# Designing an antibody Fv against a Rhizorhabdus head-tail joining protein

Target, the head-tail joining protein: MTDPFSFGIGVLFRDAASIPATFHAGGSGAGLPVRVIRSQPDQLVGFGDGDIVMATNLLDIQRSDIADPVTGDEVQLYLNDLRTVPGDRLRLAGQGRLDEEGLTWRCPAEPV

Starting Fv: VH: EVQLVESGGGLIQPGGSLRLSCVVSGFTVSDYGMSWIRQAPGKGLEWVSVIWDDGNTYYADSVKGRFTISRDSSQNTLYLQMNSLRAEDTAVYYCARGPYIFDAWGQGTLVTVSS VL: DIQMTQSPSPLSASVGDRVTITCQASQDIRDDLNWYQQKPGKAPKLLIHDADKLHAGVPSRFSGSGSGTDFTFTISSLQPEDIATYYCQQGRSYPLTFGGGTKVEIK

Numbering runs sequentially along each chain, without an antibody scheme. Binder residues are marked VH or VL, and unmarked residues belong to the target.

The site combines strands and loops. VH W52, VH Y58, VH Y100 and VL Y94 gather around A30, G31 and P33, where small residues leave room for aromatic rings and backbone hydrogen bonds. VH I101, VH D103 and VL H49 meet L82 on another loop. At a polar patch, VL R30 and VL R92 both form salt bridges with D65.

All structures and binding outcomes here are a model's predictions, and none has been measured. Each candidate is built on the running best, initially the starting Fv, and compared with it.

1. Q: What happens when VH Y58K, VL D32Q and VL G91A are made together? A: Predicted binding is reduced. In CDR-H2, VH Y58 lies against A30 and hydrogen-bonds to its backbone, while the two original VL residues only graze P33. The model cannot place the mutant reliably. Losing the ring may matter, but the three effects cannot be separated.

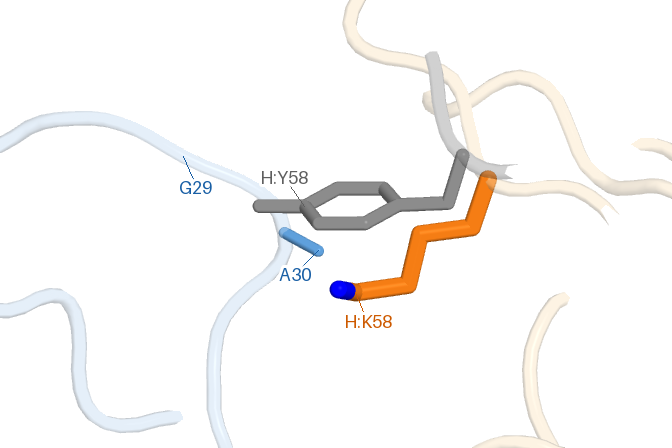
VH Y58K is shown near G29 and A30, with the old side chain gray, the new one orange and target residues blue. The close-ups each come from a single predicted structure, whose polar contacts are dashed; the text goes by what most predictions agree on, which may be fewer bonds.

2. Q: How does VH I101W, in CDR-H3, fare? A: It is predicted to impair binding. Isoleucine makes a hydrophobic contact with L82, whereas tryptophan yields no dependable pose. Its double ring may be too bulky beside this loop.

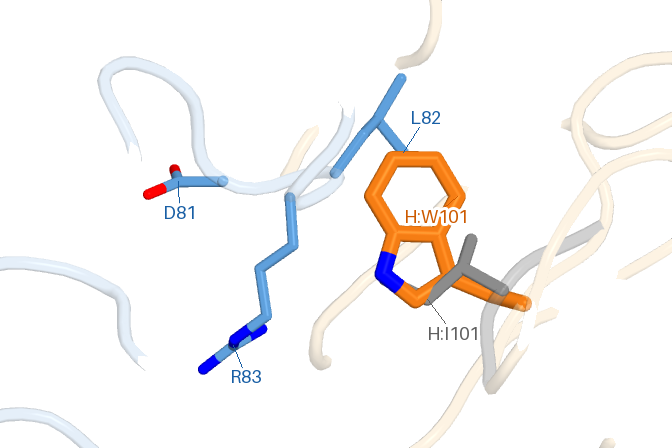
VH I101W is laid onto the earlier pose beside D81, L82 and R83.

3. Q: What about VH D103F with VL H55Y and VL R92K? A: Computed binding goes down. Originally VH D103 rests against L82, VL H55 brushes it, and VL R92 engages both D65 and the P33 backbone. Lysine keeps the charge but has less reach. With the new pose uncertain, no single mutation can be blamed.

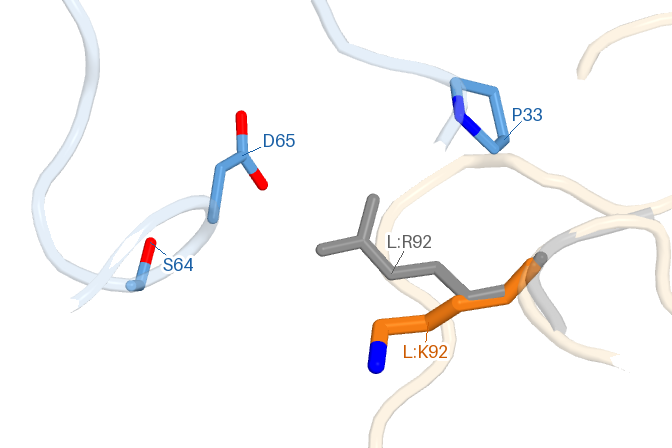
VL R92K is overlaid on the earlier pose near P33, S64 and D65.

4. Q: What does VH I101V do? A: Predicted binding is essentially unchanged. Valine is one carbon smaller than isoleucine and still sits against L82, suggesting that a compact, branched hydrocarbon is enough. The running best keeps isoleucine.

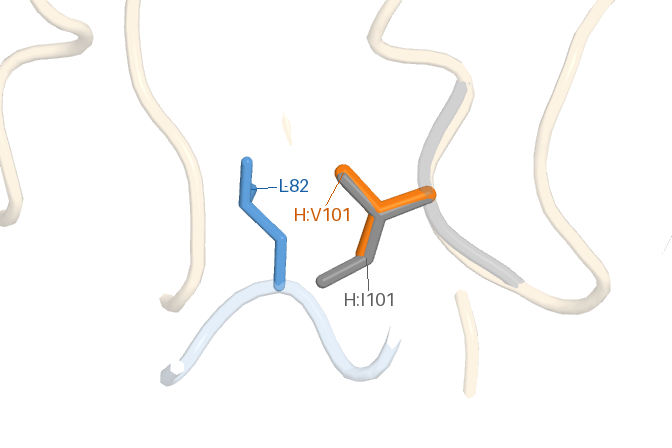
VH I101V appears beside L82, with the old binder laid onto the new pose.

5. Q: How do VH I101T, VH D103N and VL R92K act together? A: Predicted affinity decreases. The mutations alter two partners of L82 and one of D65, and the resulting complex is uncertain. A hydroxyl beside leucine or a shorter basic side chain could each be costly, but neither is tested alone.

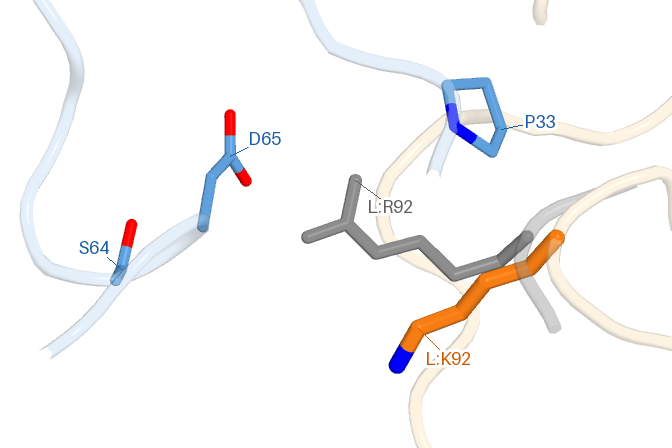
VL R92K is shown with P33, S64 and D65.

6. Q: What follows from VL G91V, in CDR-L3? A: This candidate is less likely to bind, by the model. Glycine scarcely reaches P33, and the valine mutant has no trustworthy pose to inspect. Branching right next to the backbone may fit this loop poorly.

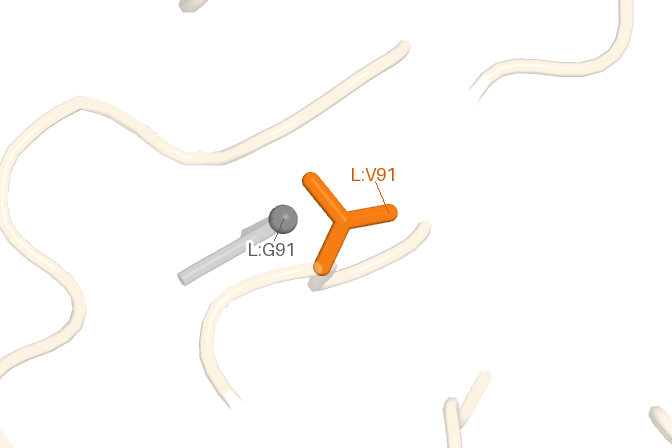
VL G91V is shown with no target residue close enough to draw.

7. Q: What is the effect of VH I101Y? A: Predicted binding is reduced. Isoleucine's contact with L82 gives way to an unreliable placement, as it does with tryptophan. Since valine is tolerated, the likely lesson is that large aromatic rings do not suit this position.

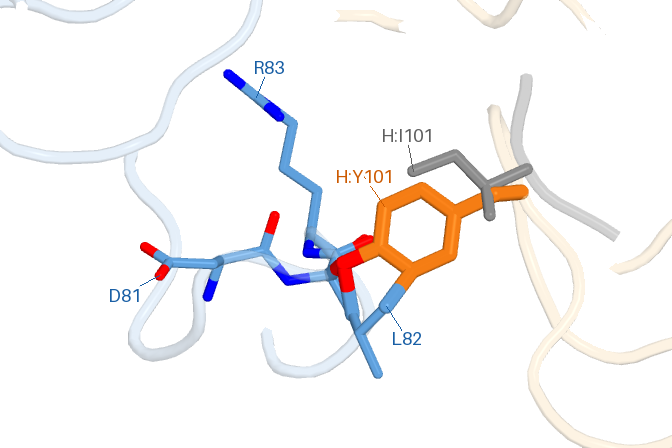
VH I101Y is drawn beside D81, L82 and R83.

8. Q: How does the model respond to VL R92M? A: Computed binding stays about level. Methionine gives up the D65 salt bridge and the hydrogen bond to the P33 backbone, and merely skims L32 and P33. VL R30 picks up a bond to that backbone, which may compensate. The starting Fv remains the running best.

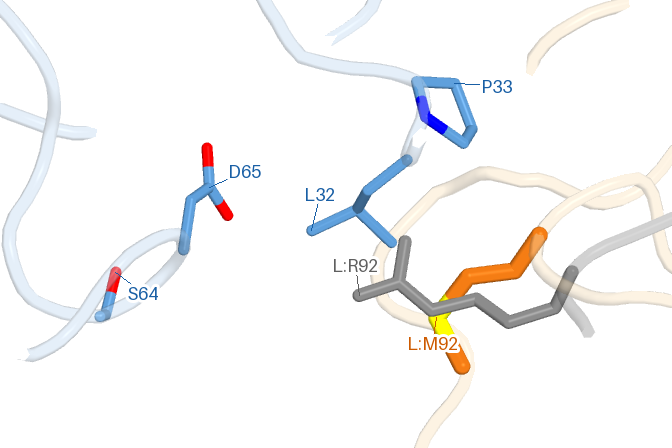
VL R92M is shown among L32, P33, S64 and D65.

9. Q: What comes of pairing VL R30K and VL D32Y in CDR-L1? A: The pair is predicted to improve binding, and both mutations enter the running best. Lysine keeps arginine's S64 hydrogen bond and D65 salt bridge and fits against D65, though it drops a bond to Q62. Where aspartate hardly met P33, tyrosine lies against it and hydrogen-bonds to its backbone and to D65. These additions plausibly outweigh a new approach between the like charges of VL K53 and R35, although neither mutation is isolated.

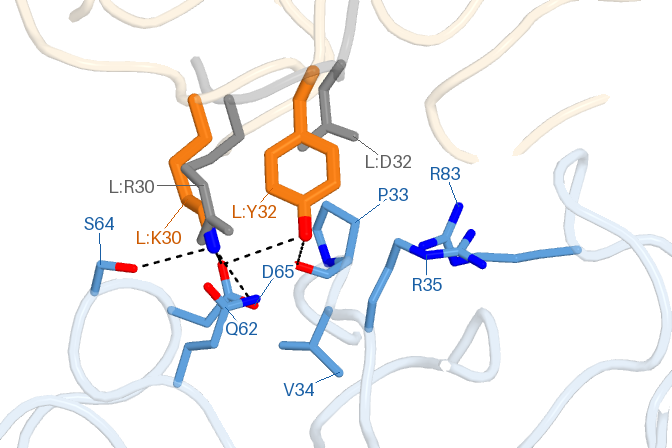
VL R30K and VL D32Y are shown with P33, R35, Q62, S64 and D65.

10. Q: What does VH Y100R do in CDR-H3? A: Predicted affinity decreases sharply. Tyrosine rests on P33 in the running best, and the arginine mutant cannot be positioned with confidence. A flexible, charged chain probably substitutes poorly for a flat ring against proline.

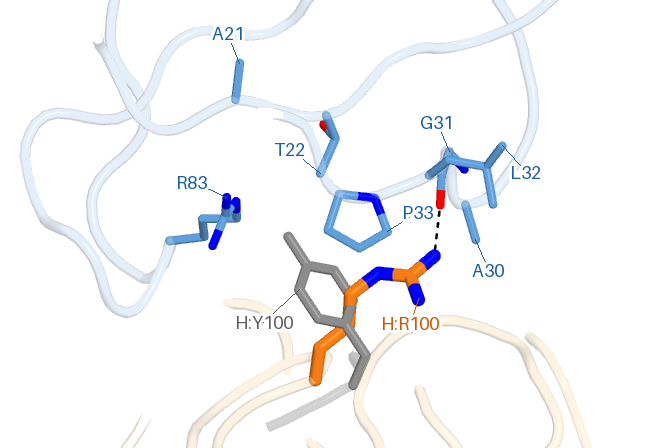
VH Y100R is drawn near T22, G31, L32, P33 and R83.

11. Q: How does VL G91F fare? A: Computed binding goes up greatly, and the mutation is carried forward. Phenylalanine turns glycine's marginal contact with P33 into real packing, and aromatic faces pair well with proline rings. Size alone therefore seems not to explain the valine result. Shape may matter, as may the two CDR-L1 mutations now present.

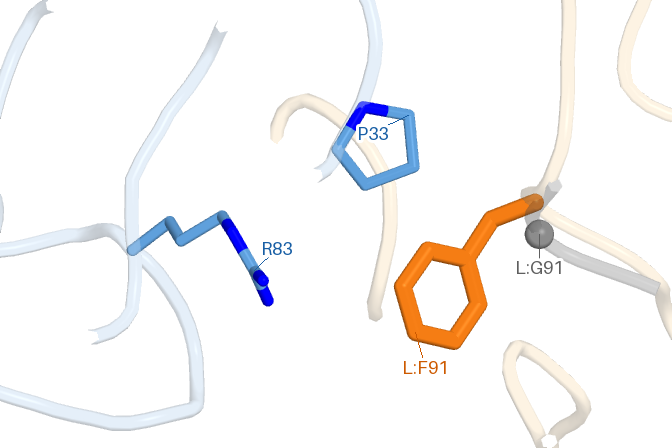
VL G91F is shown with P33 and R83.

12. Q: What happens with VL R92D? A: It is predicted to impair binding. Arginine now lies along D65 and hydrogen-bonds to the backbones of S64 and D65, whereas aspartate only brushes P33. VL K30 also loses its packing against D65, and VH Y100 its contact with T22. The short, acidic side chain apparently cannot replace a long hydrogen-bond donor.

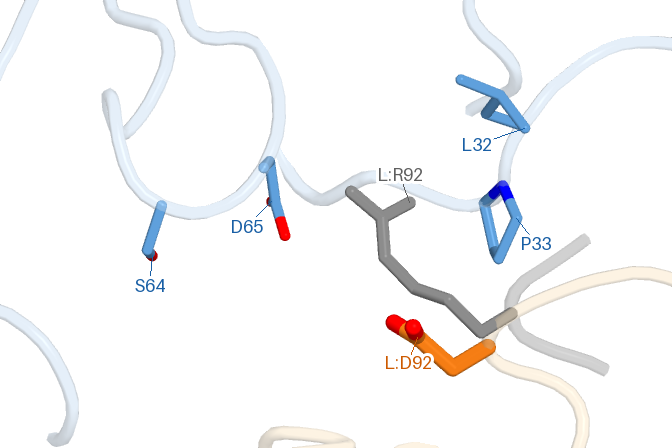
VL R92D appears with L32, P33, S64 and D65.

13. Q: And VL R92I? A: Predicted binding is greatly reduced. Isoleucine forfeits the same bonds and makes only glancing contact with L32 and P33. Packing is also lost between VH N56 and G29, VH Y100 and R83, and VL K30 and D65. Methionine is tolerated in the starting Fv, so arginine seems to matter more now that it holds the S64–D65 backbone.

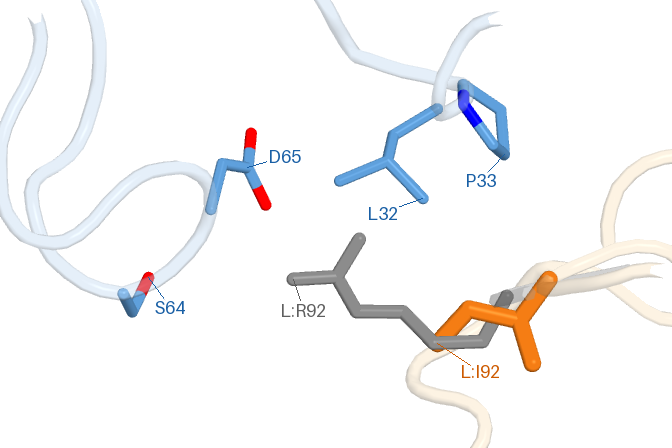
VL R92I is drawn beside L32, P33, S64 and D65.

14. Q: What results from VH I101M plus VL Y94L? A: The candidate is far less likely to bind, by the model. Methionine preserves the L82 contact, but leucine hardly reaches A30, which tyrosine covered. VH W52, VH Y58 and VH Y100 lose packing against T22, A30 and R83, respectively. The aromatic cluster appears to loosen, though either mutation could be responsible.

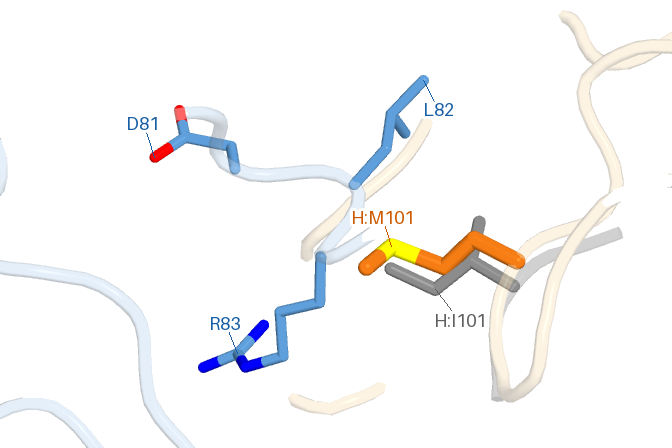
VH I101M is shown near D81, L82 and R83.

15. Q: How do VH D53Y, VH P99A and VL R92P fare as a set? A: Computed binding goes down steeply. Neither VH position has a steady partner beforehand. Afterward, tyrosine just grazes H24, Q76, Y78 and R89, and alanine still has none. Proline removes the hold of VL R92 on S64 and D65, and VL K30 packing against D65 disappears. This echoes candidates 12 and 13, but the VH mutations may contribute.

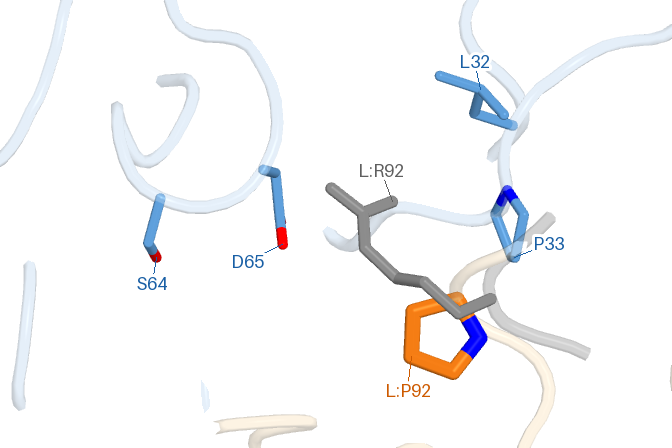
VL R92P is shown with L32, P33, S64 and D65.

16. Q: What is the effect of VH Y100F? A: Predicted affinity increases, giving a new running best. Removing the hydroxyl costs a hydrogen bond to the G31 backbone, but the ring keeps T22, P33 and R83 and adds L32. Together with the arginine result, this suggests that ring packing matters more here than polar bonding.

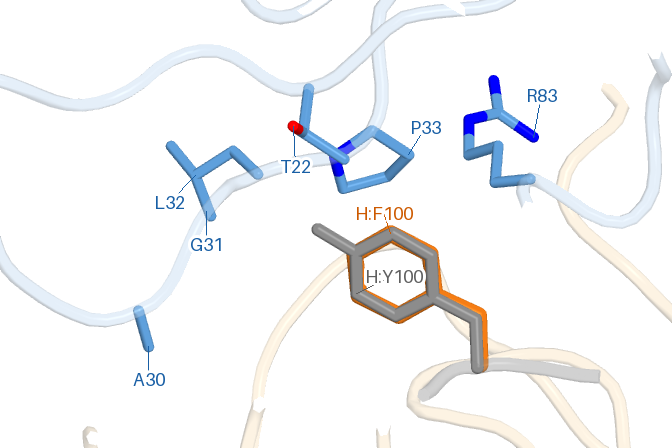
VH Y100F is drawn among T22, G31, L32, P33 and R83.

17. Q: What do VH G33A, VH D54N and VL S93T do together? A: Predicted binding is improved, and all three are kept. None of the old residues steadily contacts the target, nor does the new alanine. Asparagine lightly touches R89, and threonine L32. Elsewhere, VH F100 gains packing against G31 and VL Y32 against D65, while VH N56 lets go of G29 and VL K30 loses a Q62 hydrogen bond it had regained. These mixed shifts do not clearly explain the gain.

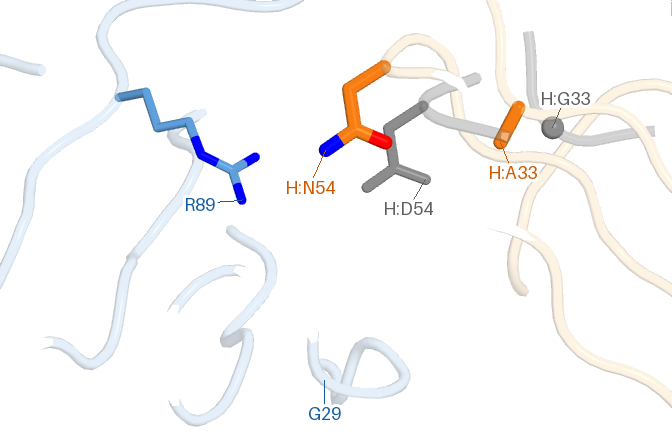
VH D54N and VH G33A are shown with G29 and R89.

Candidate 17 is the best design overall, with a confidently modelled interface and predicted binding far above the start. It carries VH G33A, VH D54N, VH Y100F, VL R30K, VL D32Y, VL G91F and VL S93T.

Final Fv: VH: EVQLVESGGGLIQPGGSLRLSCVVSGFTVSDYAMSWIRQAPGKGLEWVSVIWDNGNTYYADSVKGRFTISRDSSQNTLYLQMNSLRAEDTAVYYCARGPFIFDAWGQGTLVTVSS VL: DIQMTQSPSPLSASVGDRVTITCQASQDIKDYLNWYQQKPGKAPKLLIHDADKLHAGVPSRFSGSGSGTDFTFTISSLQPEDIATYYCQQFRTYPLTFGGGTKVEIK

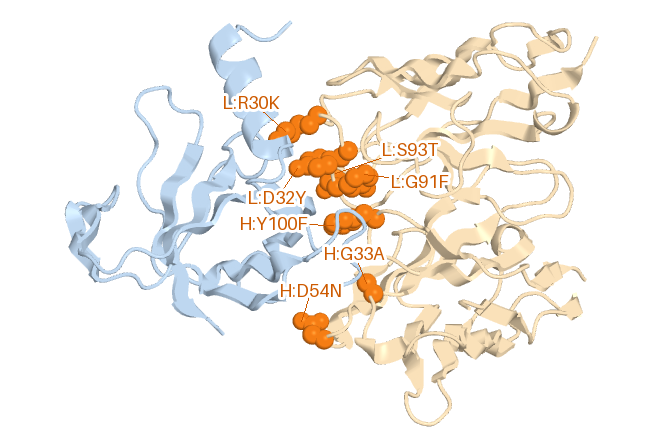
The final complex shows the target in pale blue, the binder in pale orange and side chains that differ from the start as orange spheres.

What does this target want from a binder? The predictions chiefly favor aromatic rings around P33: phenylalanine at VL 91 and VH 100, each supported by a single mutation, and tyrosine at VL 32, which arrives together with VL K30. Nearby, VH W52, VH Y58 and VL Y94 cover the small residues from G29 to G31.

At S64 and D65, the predictions favor long, positively charged hydrogen-bond donors, here VL K30 and VL R92. Against L82 they favor isoleucine or valine at VH 101, with VH D103 and VL H49 alongside. The final model also has salt bridges from VL D31 and VL D52 to R14 and from VL K53 to D81, though no candidate tests them.

The predictions argue against large aromatic rings at VH 101, arginine at VH 100 and, at least in the starting Fv, valine at VL 91. They also disfavor replacing VL R92 once it holds the S64–D65 backbone, so a position that looks dispensable early is worth rechecking after its neighbors change.